Designing a minibinder against a TusE/DsrC/DsvC family sulfur relay protein

The starting design is a 68-residue helical minibinder that lays its second and third helices across a mostly helical face of the target, a TusE/DsrC/DsvC family sulfur relay protein from Pseudomonadota.

Target sequence: MARRDRIPPDSGGARTMRQDDIREVLHEAEDPEDRGLLARLNEVEECDSDEMCRRAAEDGLELTDEHLEVLCFLRKHYVRHGPARSATELTRLLSRQFAERGGRRYLYNLFPRGPILQASWIAGVPLPEGTVDLSFGSVH

Starting design: SEARREETRRLVRAFFERYPDLDRRWRRRVAFLAEIVAEGEDFERDMRRLRRLLRILRRAVERARRRQ

In silico complex, binder last:
């Protein structure tokens, strides 16, 4: 989904950190793992809750608390660990995390177009490599 | 755990109190990071990381203030 022209961010006045200060923060993080985590945090936060709602609405979804629980889990996992190595790995992760709610069946009820493809897009998390070919098969 | 959430909440509150004019986007980033730490499986390691990252953010905020 292409982003629409945004209203200028409320920077809070002259004393606040601006968005381009992220380069300075990343430069201060000498540890590659810290730098990666901060970069992924910034990436995820660019897709805020309003943007997630807009993305869901394009698919005809209204986000409930149950949807948000899954989306927030994906966002936190991505920030903490980086992108999943495969769609299979991410599917297993989600199914295990939400096993008590019904696992894969629960996830497909929430995200009918596929819990990996649809939920990752709405959450602003990059898809694992290799997921693109599954979308050619057309899913509901 | 509740004790872990309270410790991370205290650290974040102290950070926001020191920088009350911190940009809204950066406040959300700090809060999100604290949630990750509070929910992680290795709390001691994650708390050390949180403190380290907050020091990095503090230095960046102080540098930005001097430019103004």
């Amino acid at each position: 989904m292409a982003r629409r022209d945004r209203i200028p961010p409320d920077s809070g006045g002259a004393r606040t950190m601006r968005q381009d200060d992220i380069r300075e923060v990343l430069h201060e993080a000498e540890d590659p793992e810290d730098r990666g985590l901060l970069a992924r945090l910034n990436e995820v936060e660019e897709c805020d809750s309003d943007e997630m709602c807009r993305r869901a609405a394009e698919d005809g979804l209204e986000l409930t608390d149950e949807h948000l629980e899954v989306l927030c889990f994906l966002r936190k996992h991505y920030v903490r660990h980086g992108p999943a190595r495969s769609a299979t790995e991410l599917t297993r992760l989600l199914s295990r995390q939400f096993a008590e709610r019904g696992g894969r069946r629960y996830l497909y009820n929430l995200f009918p177009r596929g819990p990996i493809l649809q939920a990752s897009w709405i959450a602003g998390v990059p898809l694992p490599e290799g997921t693109v070919d599954l979308s050619f098969g057309s899913v509901h | 755990s509740e004790a872990r959430r309270e410790e991370t909440r205290r650290l974040v509150r102290a950070f926001f109190e020191r920088y009350p004019d911190l940009d809204r986007r950066w406040r959300r980033r700090v809060a999100f990071l604290a949630e990750i730490v509070a929910e992680g499986e290795d709390f001691e390691r994650d708390m050390r990381r949180l403190r380290r990252l907050l020091r990095i953010l503090r230095r960046a905020v102080e540098r930005a203030r001097r430019r103004q």

From helix 2, the binder's W26, F32 and I36 rest against target residues that include I22, V25, L41 and V79. From helix 3, its L53, I56 and L57 meet the target's V25 and L38. Salt bridges surround these contacts.

All structures and binding effects described here are computed, and none is measured. Each candidate is compared with the parent, the best design so far, and mutations are always in the binder.

The binder's L33, in helix 2, only grazes the target's L37 and L41. What does L33V do?

Prediction: Predicted affinity increases, and this candidate becomes the parent. Valine packs against the target's L41, while the binder's W26 gains contact with target L38. The hydrophobic surfaces may settle together better, although some salt bridges disappear.

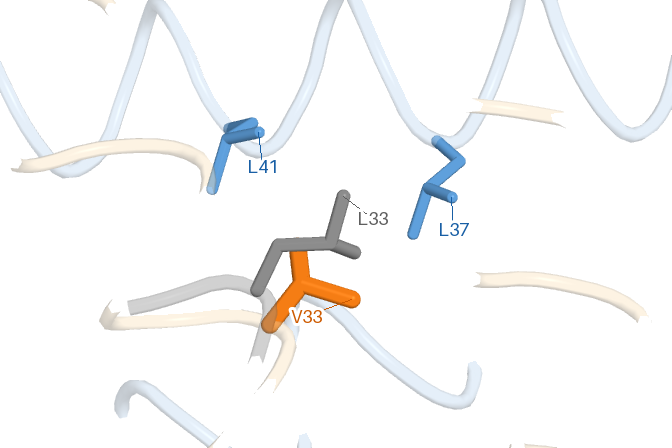
L33V beside the target's L37 and L41, with the old side chain gray, the new one orange and target residues blue. Dashes in these pictures mark polar contacts in a single prediction; the text counts only contacts that most of the models share.

In the loop before helix 2, the binder's D21 makes a backbone hydrogen bond to the target's T16. How does D21E fare?

Prediction: It is expected to be a stronger binder, and E21 is carried forward. The hydrogen bond now joins its backbone to that of the target's M17, and binder L57 packs on target V25. A small adjustment of the loop is a likelier cause than the unchanged charge.

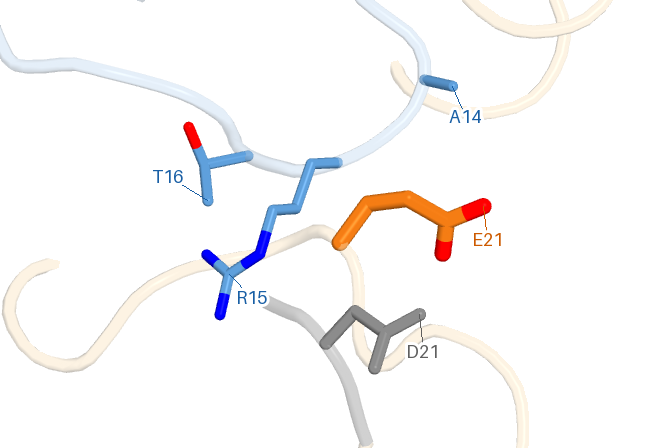
D21E with the target's A14, R15 and T16.

The binder's R29, in helix 2, lies against the target's L41 and E45, hydrogen-bonds to N42 and forms a salt bridge with E45. What follows from R29Y?

Prediction: Predicted affinity decreases sharply. Tyrosine keeps the packing and the hydrogen bond but cannot form the salt bridge, which suggests that positive charge matters beside the target's E45.

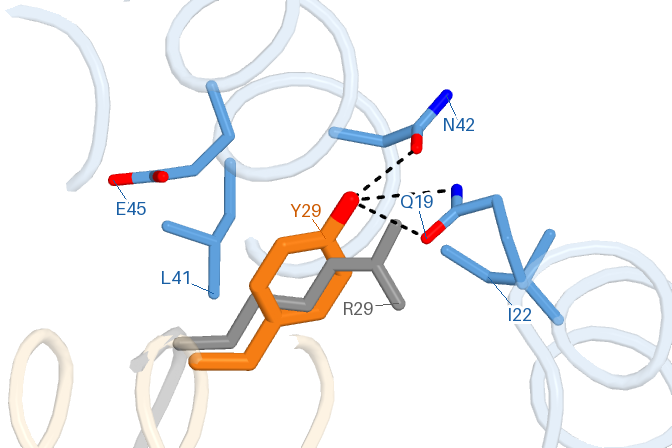
R29Y with the target's L41, N42 and E45.

The binder's R25 and R29 both meet the target's E45, while in helix 3 its R52 pairs with target D34 and its L57 touches target V25. What about R25Q/R29Q/R52Y/L57F?

Prediction: This is expected to be a much weaker binder. Q29 hydrogen-bonds to the target's E45 and F57 reaches target L38, but the binder shifts and its W26 loses its former hydrophobic partners. Removing arginines from an acidic surface probably contributes, though the mutations cannot be judged separately here.

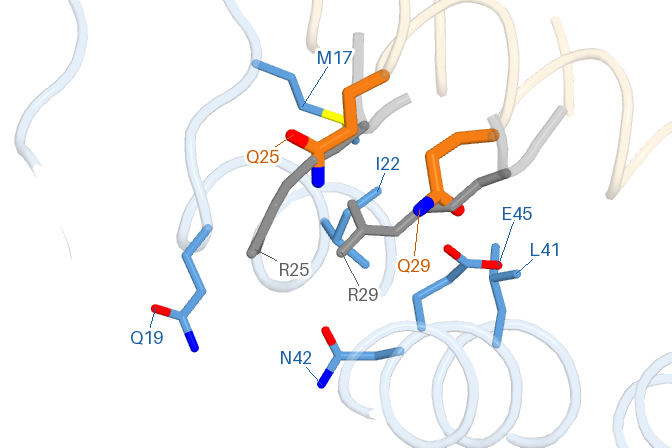
R29Q and R25Q near the target's M17, L41, N42 and E45.

The binder's loop residues D23 and E41 only brush the target, and its helical R24 and A64 make no lasting contact. Where does D23S/R24P/E41R/A64R lead?

Prediction: Predicted affinity is essentially unchanged, and the parent stays. R64 gains a salt bridge with the target's E24, while binder R28 loses one with target E45. Gains and losses at the rim may cancel.

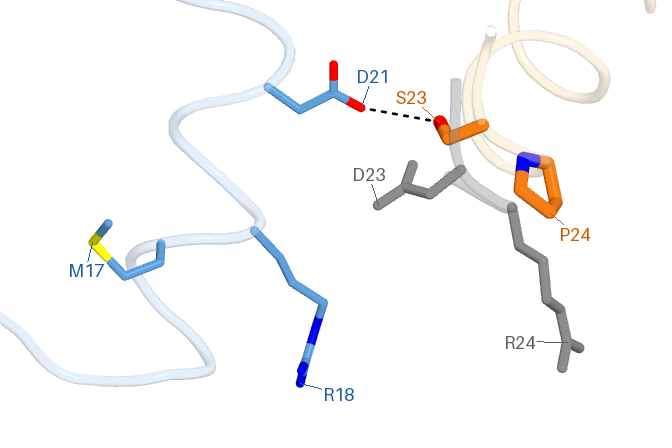
D23S and R24P near the target's M17, R18 and D21.

The binder's F32 sits among the target's L41, V44, R75, K76 and V79. Binder R28 pairs with target E45, and binder R45 and D46 lie by target R80, the aspartate in a salt bridge. What happens with R28N/F32N/R45H/D46F?

Prediction: Predicted affinity decreases greatly, and no reliable bound arrangement emerges. There are no new contacts to interpret, but losing an aromatic anchor along with charge pairs is a plausible cause.

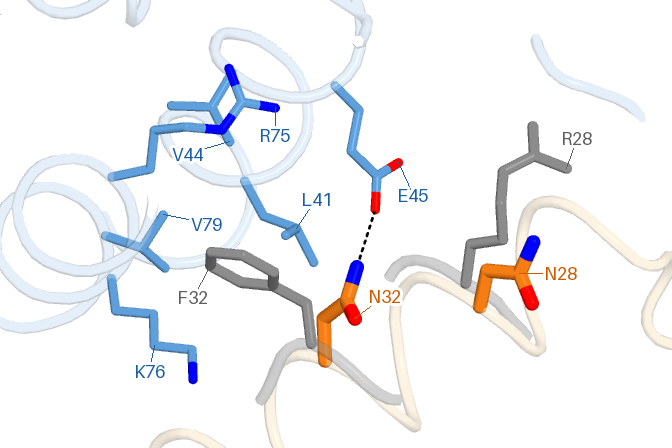
F32N and R28N with the target's L41, V44, E45, R75, K76 and V79.

The binder's R18, in helix 1, has no steady contact, and its loop residue D42 grazes the target's R80. Binder D46 pairs with that arginine, while binder R49 hydrogen-bonds to its backbone and sits near the like charge of target R40. How does R18A/D42E/D46L/R49L compare?

Prediction: A far weaker binder is expected. L49 packs on the target's D34, L37 and L38, but L46 hardly reaches R80 and the binder moves. The added hydrophobic contact apparently fails to repay the lost polar ones.

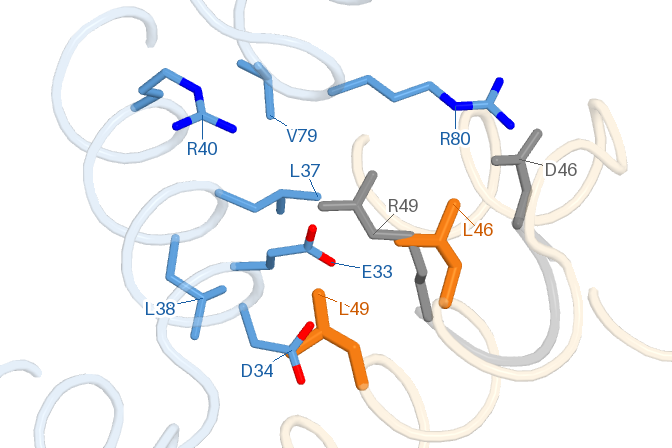
R49L and D46L with the target's D34, L37, L38, R40 and R80.

What if R49Q alone replaces the helix 3 arginine that lies between the target's R40 and the backbone of R80?

Prediction: Predicted affinity stays about level, so R49 remains. Glutamine packs on the target's L37 and hydrogen-bonds to the backbone of V79 and R80. Relief from repulsion may be offset by a shift that takes binder W26 off target I22 and V25.

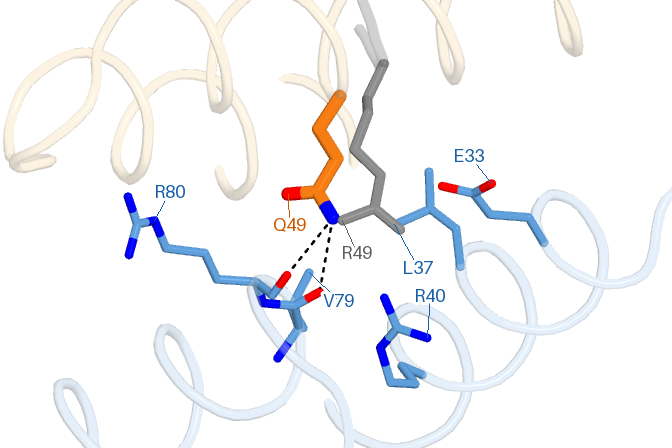
R49Q with the target's L37, R40, V79 and R80.

The binder's L53, in helix 3, rests on the target's L38. What does its isomer do in L53I?

Prediction: Predicted affinity decreases. Isoleucine still touches the target's L38, but binder W26 no longer does, and binder R25 and R28 lose contacts with target E45. Branching close to the backbone may disturb the fit.

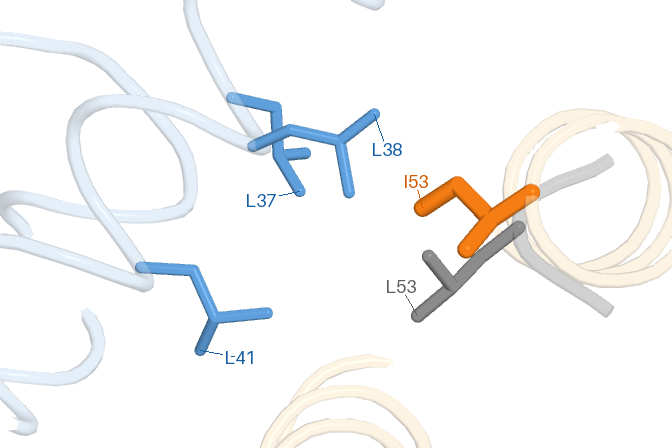
L53I with the target's L37, L38 and L41.

The binder's F32 and L53 cover hydrophobic parts of the target, and its R52 and R67 pair with target D34 and E24. What comes of F32K/R52Q/L53E/R67E?

Prediction: The candidate is expected to be a much weaker binder. K32 finds the target's E45 but gives up V44 and V79, Q52 and E67 make no steady contact, and the binder shifts. Charges on a hydrophobic surface and broken salt bridges could both be responsible.

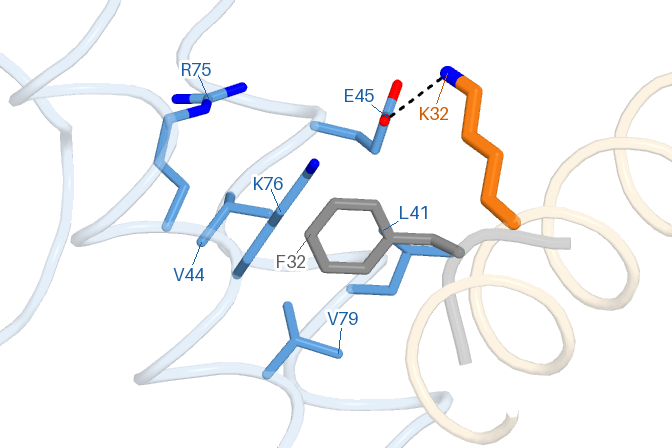
F32K with the target's L41, V44, E45, R75, K76 and V79.

The binder's D46, early in helix 3, forms a salt bridge with the target's R80. How does D46Q fare?

Prediction: Predicted affinity decreases. The neutral glutamine scarcely meets R80, and binder R29 loses its bridge to target E45. New bridges from binder R45 and R49 to target E33 seem not to compensate.

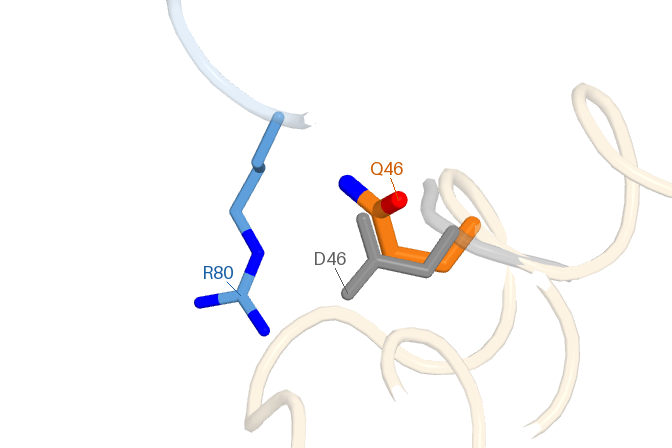
D46Q beside the target's R80.

The binder's R25 leans on the target's E45, and its I36 on target K76, V79 and R80. Binder R52 and L53 meet target D34 and L38. What is the effect of R25H/I36E/R52K/L53V?

Prediction: There is a large decrease in predicted affinity. H25 turns to the target's Q19, E36 trades its packing for a bridge to R80, K52 hardly reaches D34, and V53 stays on L38. Lost packing and weakened charge pairing may share the blame.

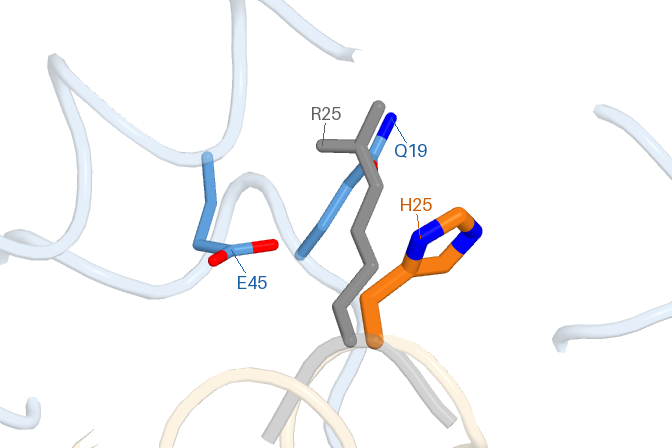
R25H with the target's Q19 and E45.

Consider again the binder's D46 and its salt bridge to the target's R80. What does D46S do?

Prediction: It is expected to be a far weaker binder. Serine hydrogen-bonds to R80, but binder R29 again loses its bridge to target E45. Together with the glutamine result, this suggests that position 46 needs negative charge and that polarity alone is insufficient.

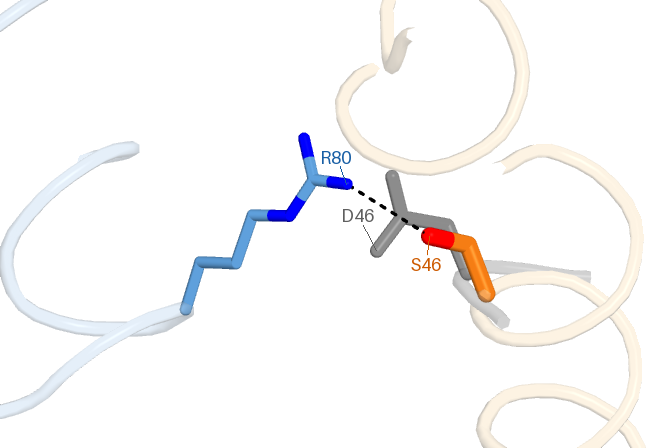
D46S beside the target's R80.

The binder's R52 both packs against the target's D34 and forms a salt bridge with it. What happens with R52Y alone?

Prediction: Predicted affinity decreases steeply. Tyrosine still lies against D34, but the bridge is gone and the binder shifts, parting its W26 from target V25. The charge pair probably helps hold helix 3 in position.

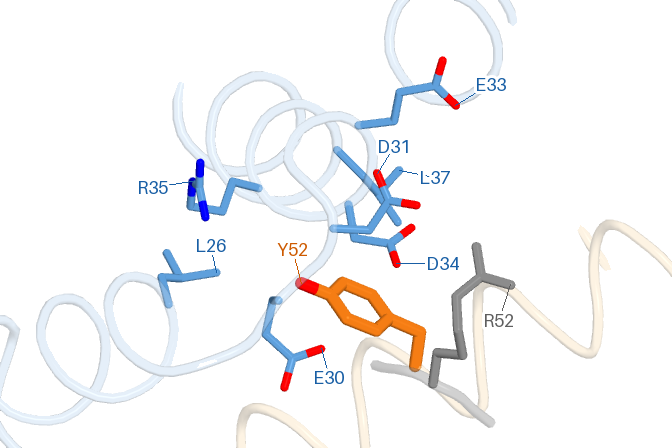
R52Y with the target's E30, D31, E33, D34 and L37.

The binder's V33 packs on the target's L41, while its R24, at the start of helix 2, and R55 and A64, in helix 3, have no steady contact. How does R24P/V33F/R55P/A64K compare?

Prediction: A stronger binder is expected, and it becomes the parent with all these mutations. F33 spans the target's L37 and L41, while binder L53 and I56 gain contact with target L37 and L38, respectively. K64 only skims the target, and neither proline holds a contact. Fuller hydrophobic packing is a plausible reason, but no mutation is isolated, and the contacts do not explain why a mid-helix proline is tolerated at 55.

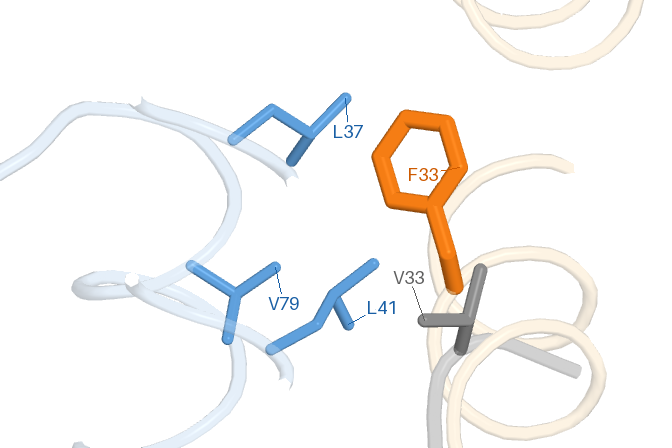
V33F with the target's L37, L41 and V79.

The binder's R25, in helix 2, lies against the target's E45. What follows from R25L?

Prediction: Predicted affinity decreases. Leucine moves to the target's R18 and D21, and binder R29 loses its salt bridge with target E45. R25 may help keep this arginine-rich stretch facing the glutamate.

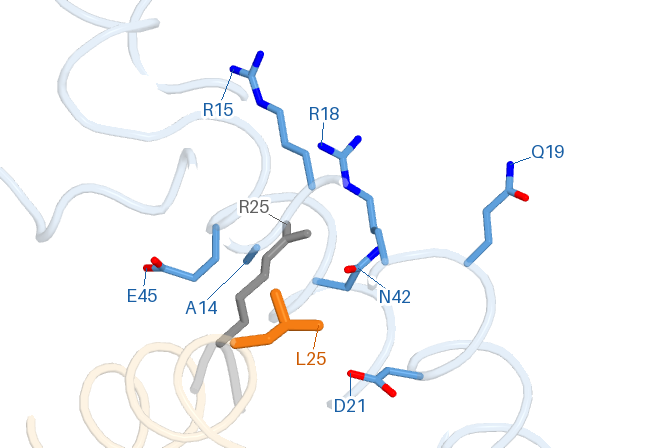
R25L with the target's R18, D21, N42 and E45.

In the loop between helices 2 and 3, the binder's E41 grazes the target's R80. What does E41A do?

Prediction: Predicted affinity hardly moves, and the parent is kept. Alanine makes no lasting contact, so the glutamate seems to contribute little despite the nearby positive charge.

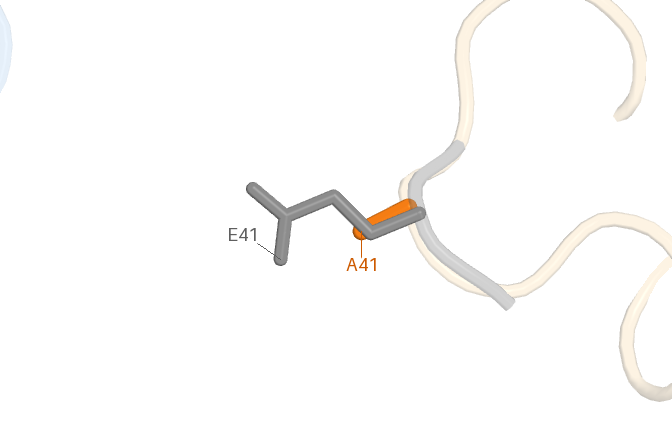
E41A, with no target residue close enough to be drawn.

The binder's loop residue D23 only brushes the target's D21. How does D23S fare by itself?

Prediction: The candidate is expected to bind about as well as the parent, which stays. Serine has no steady partner, consistent with a peripheral position.

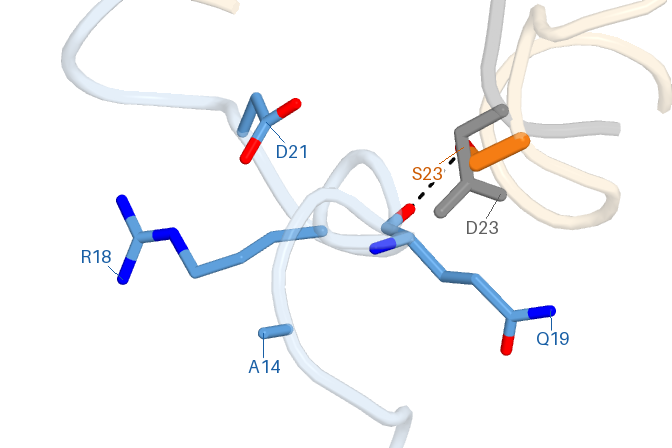
D23S near the target's R18, Q19 and D21.

The binder's R28 and R59 form salt bridges with the target's E45 and E28, respectively, while its D23 and K64 lie at the fringe. What comes of D23E/R28H/R59F/K64L?

Prediction: Predicted affinity decreases substantially. H28 and F59 still touch those glutamates but form no salt bridges, and binder R29 loses its own. Reduced positive charge is a likely cause, though no single mutation can be blamed.

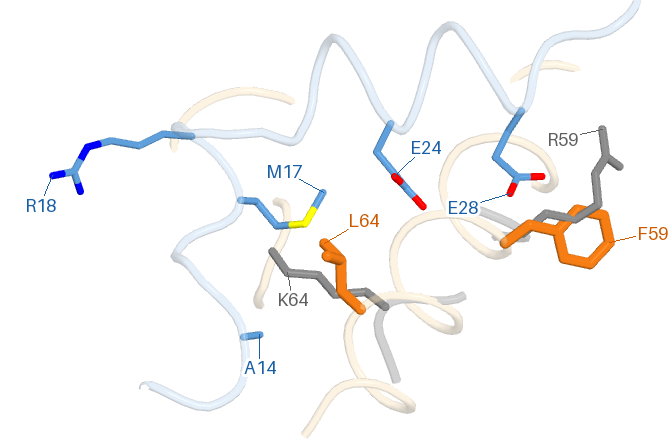
K64L and R59F with the target's M17, R18, E24 and E28.

The best design overall carries D21E/R24P/L33F/R55P/A64K relative to the start, and it is expected to be a much stronger binder, with a confidently modelled interface.

Final design: SEARREETRRLVRAFFERYPELDPRWRRRVAFFAEIVAEGEDFERDMRRLRRLLPILRRAVERKRRRQ

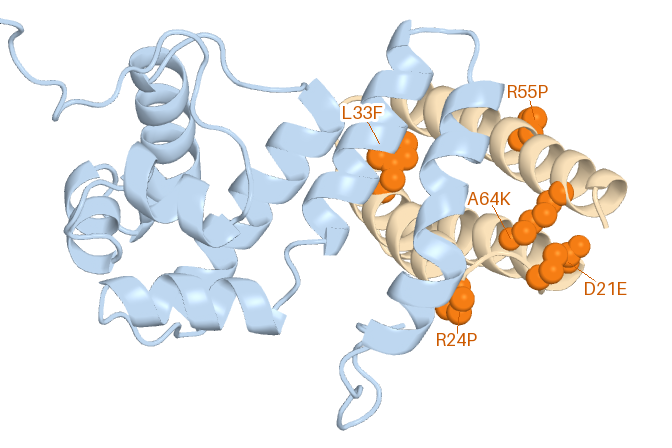
The final complex, with the target pale blue, the binder pale orange and side chains that differ from the start as orange spheres.

What does this target want from a binder? The predictions favor a hydrophobic center, with binder W26 on the target's I22, V25 and L38, binder F32 and I36 around target V79, and binder L53, I56 and L57 across target L37, L38 and V25. Position 33 suits a hydrophobic residue that reaches target L41, whether valine or, in the best design, phenylalanine. At 53, leucine is preferred to isoleucine.

Around that center, the predictions favor matched charges: binder R25 and R29 by the target's E45, binder R52 against target D34, and binder D46 against target R80. Binder R28, R59, R63 and R67 also pair with target glutamates, although their individual worth is untested. Glutamate is preferred to aspartate at binder position 21, while 23, 41 and 49 each tolerate a neutral replacement.

The predictions argue against exchanging the salt bridges at 29, 46 or 52 for neutral contacts, even when packing or a hydrogen bond survives. Less directly, since those mutations come in groups, they also argue against polar or charged side chains at 32, 36 and 53.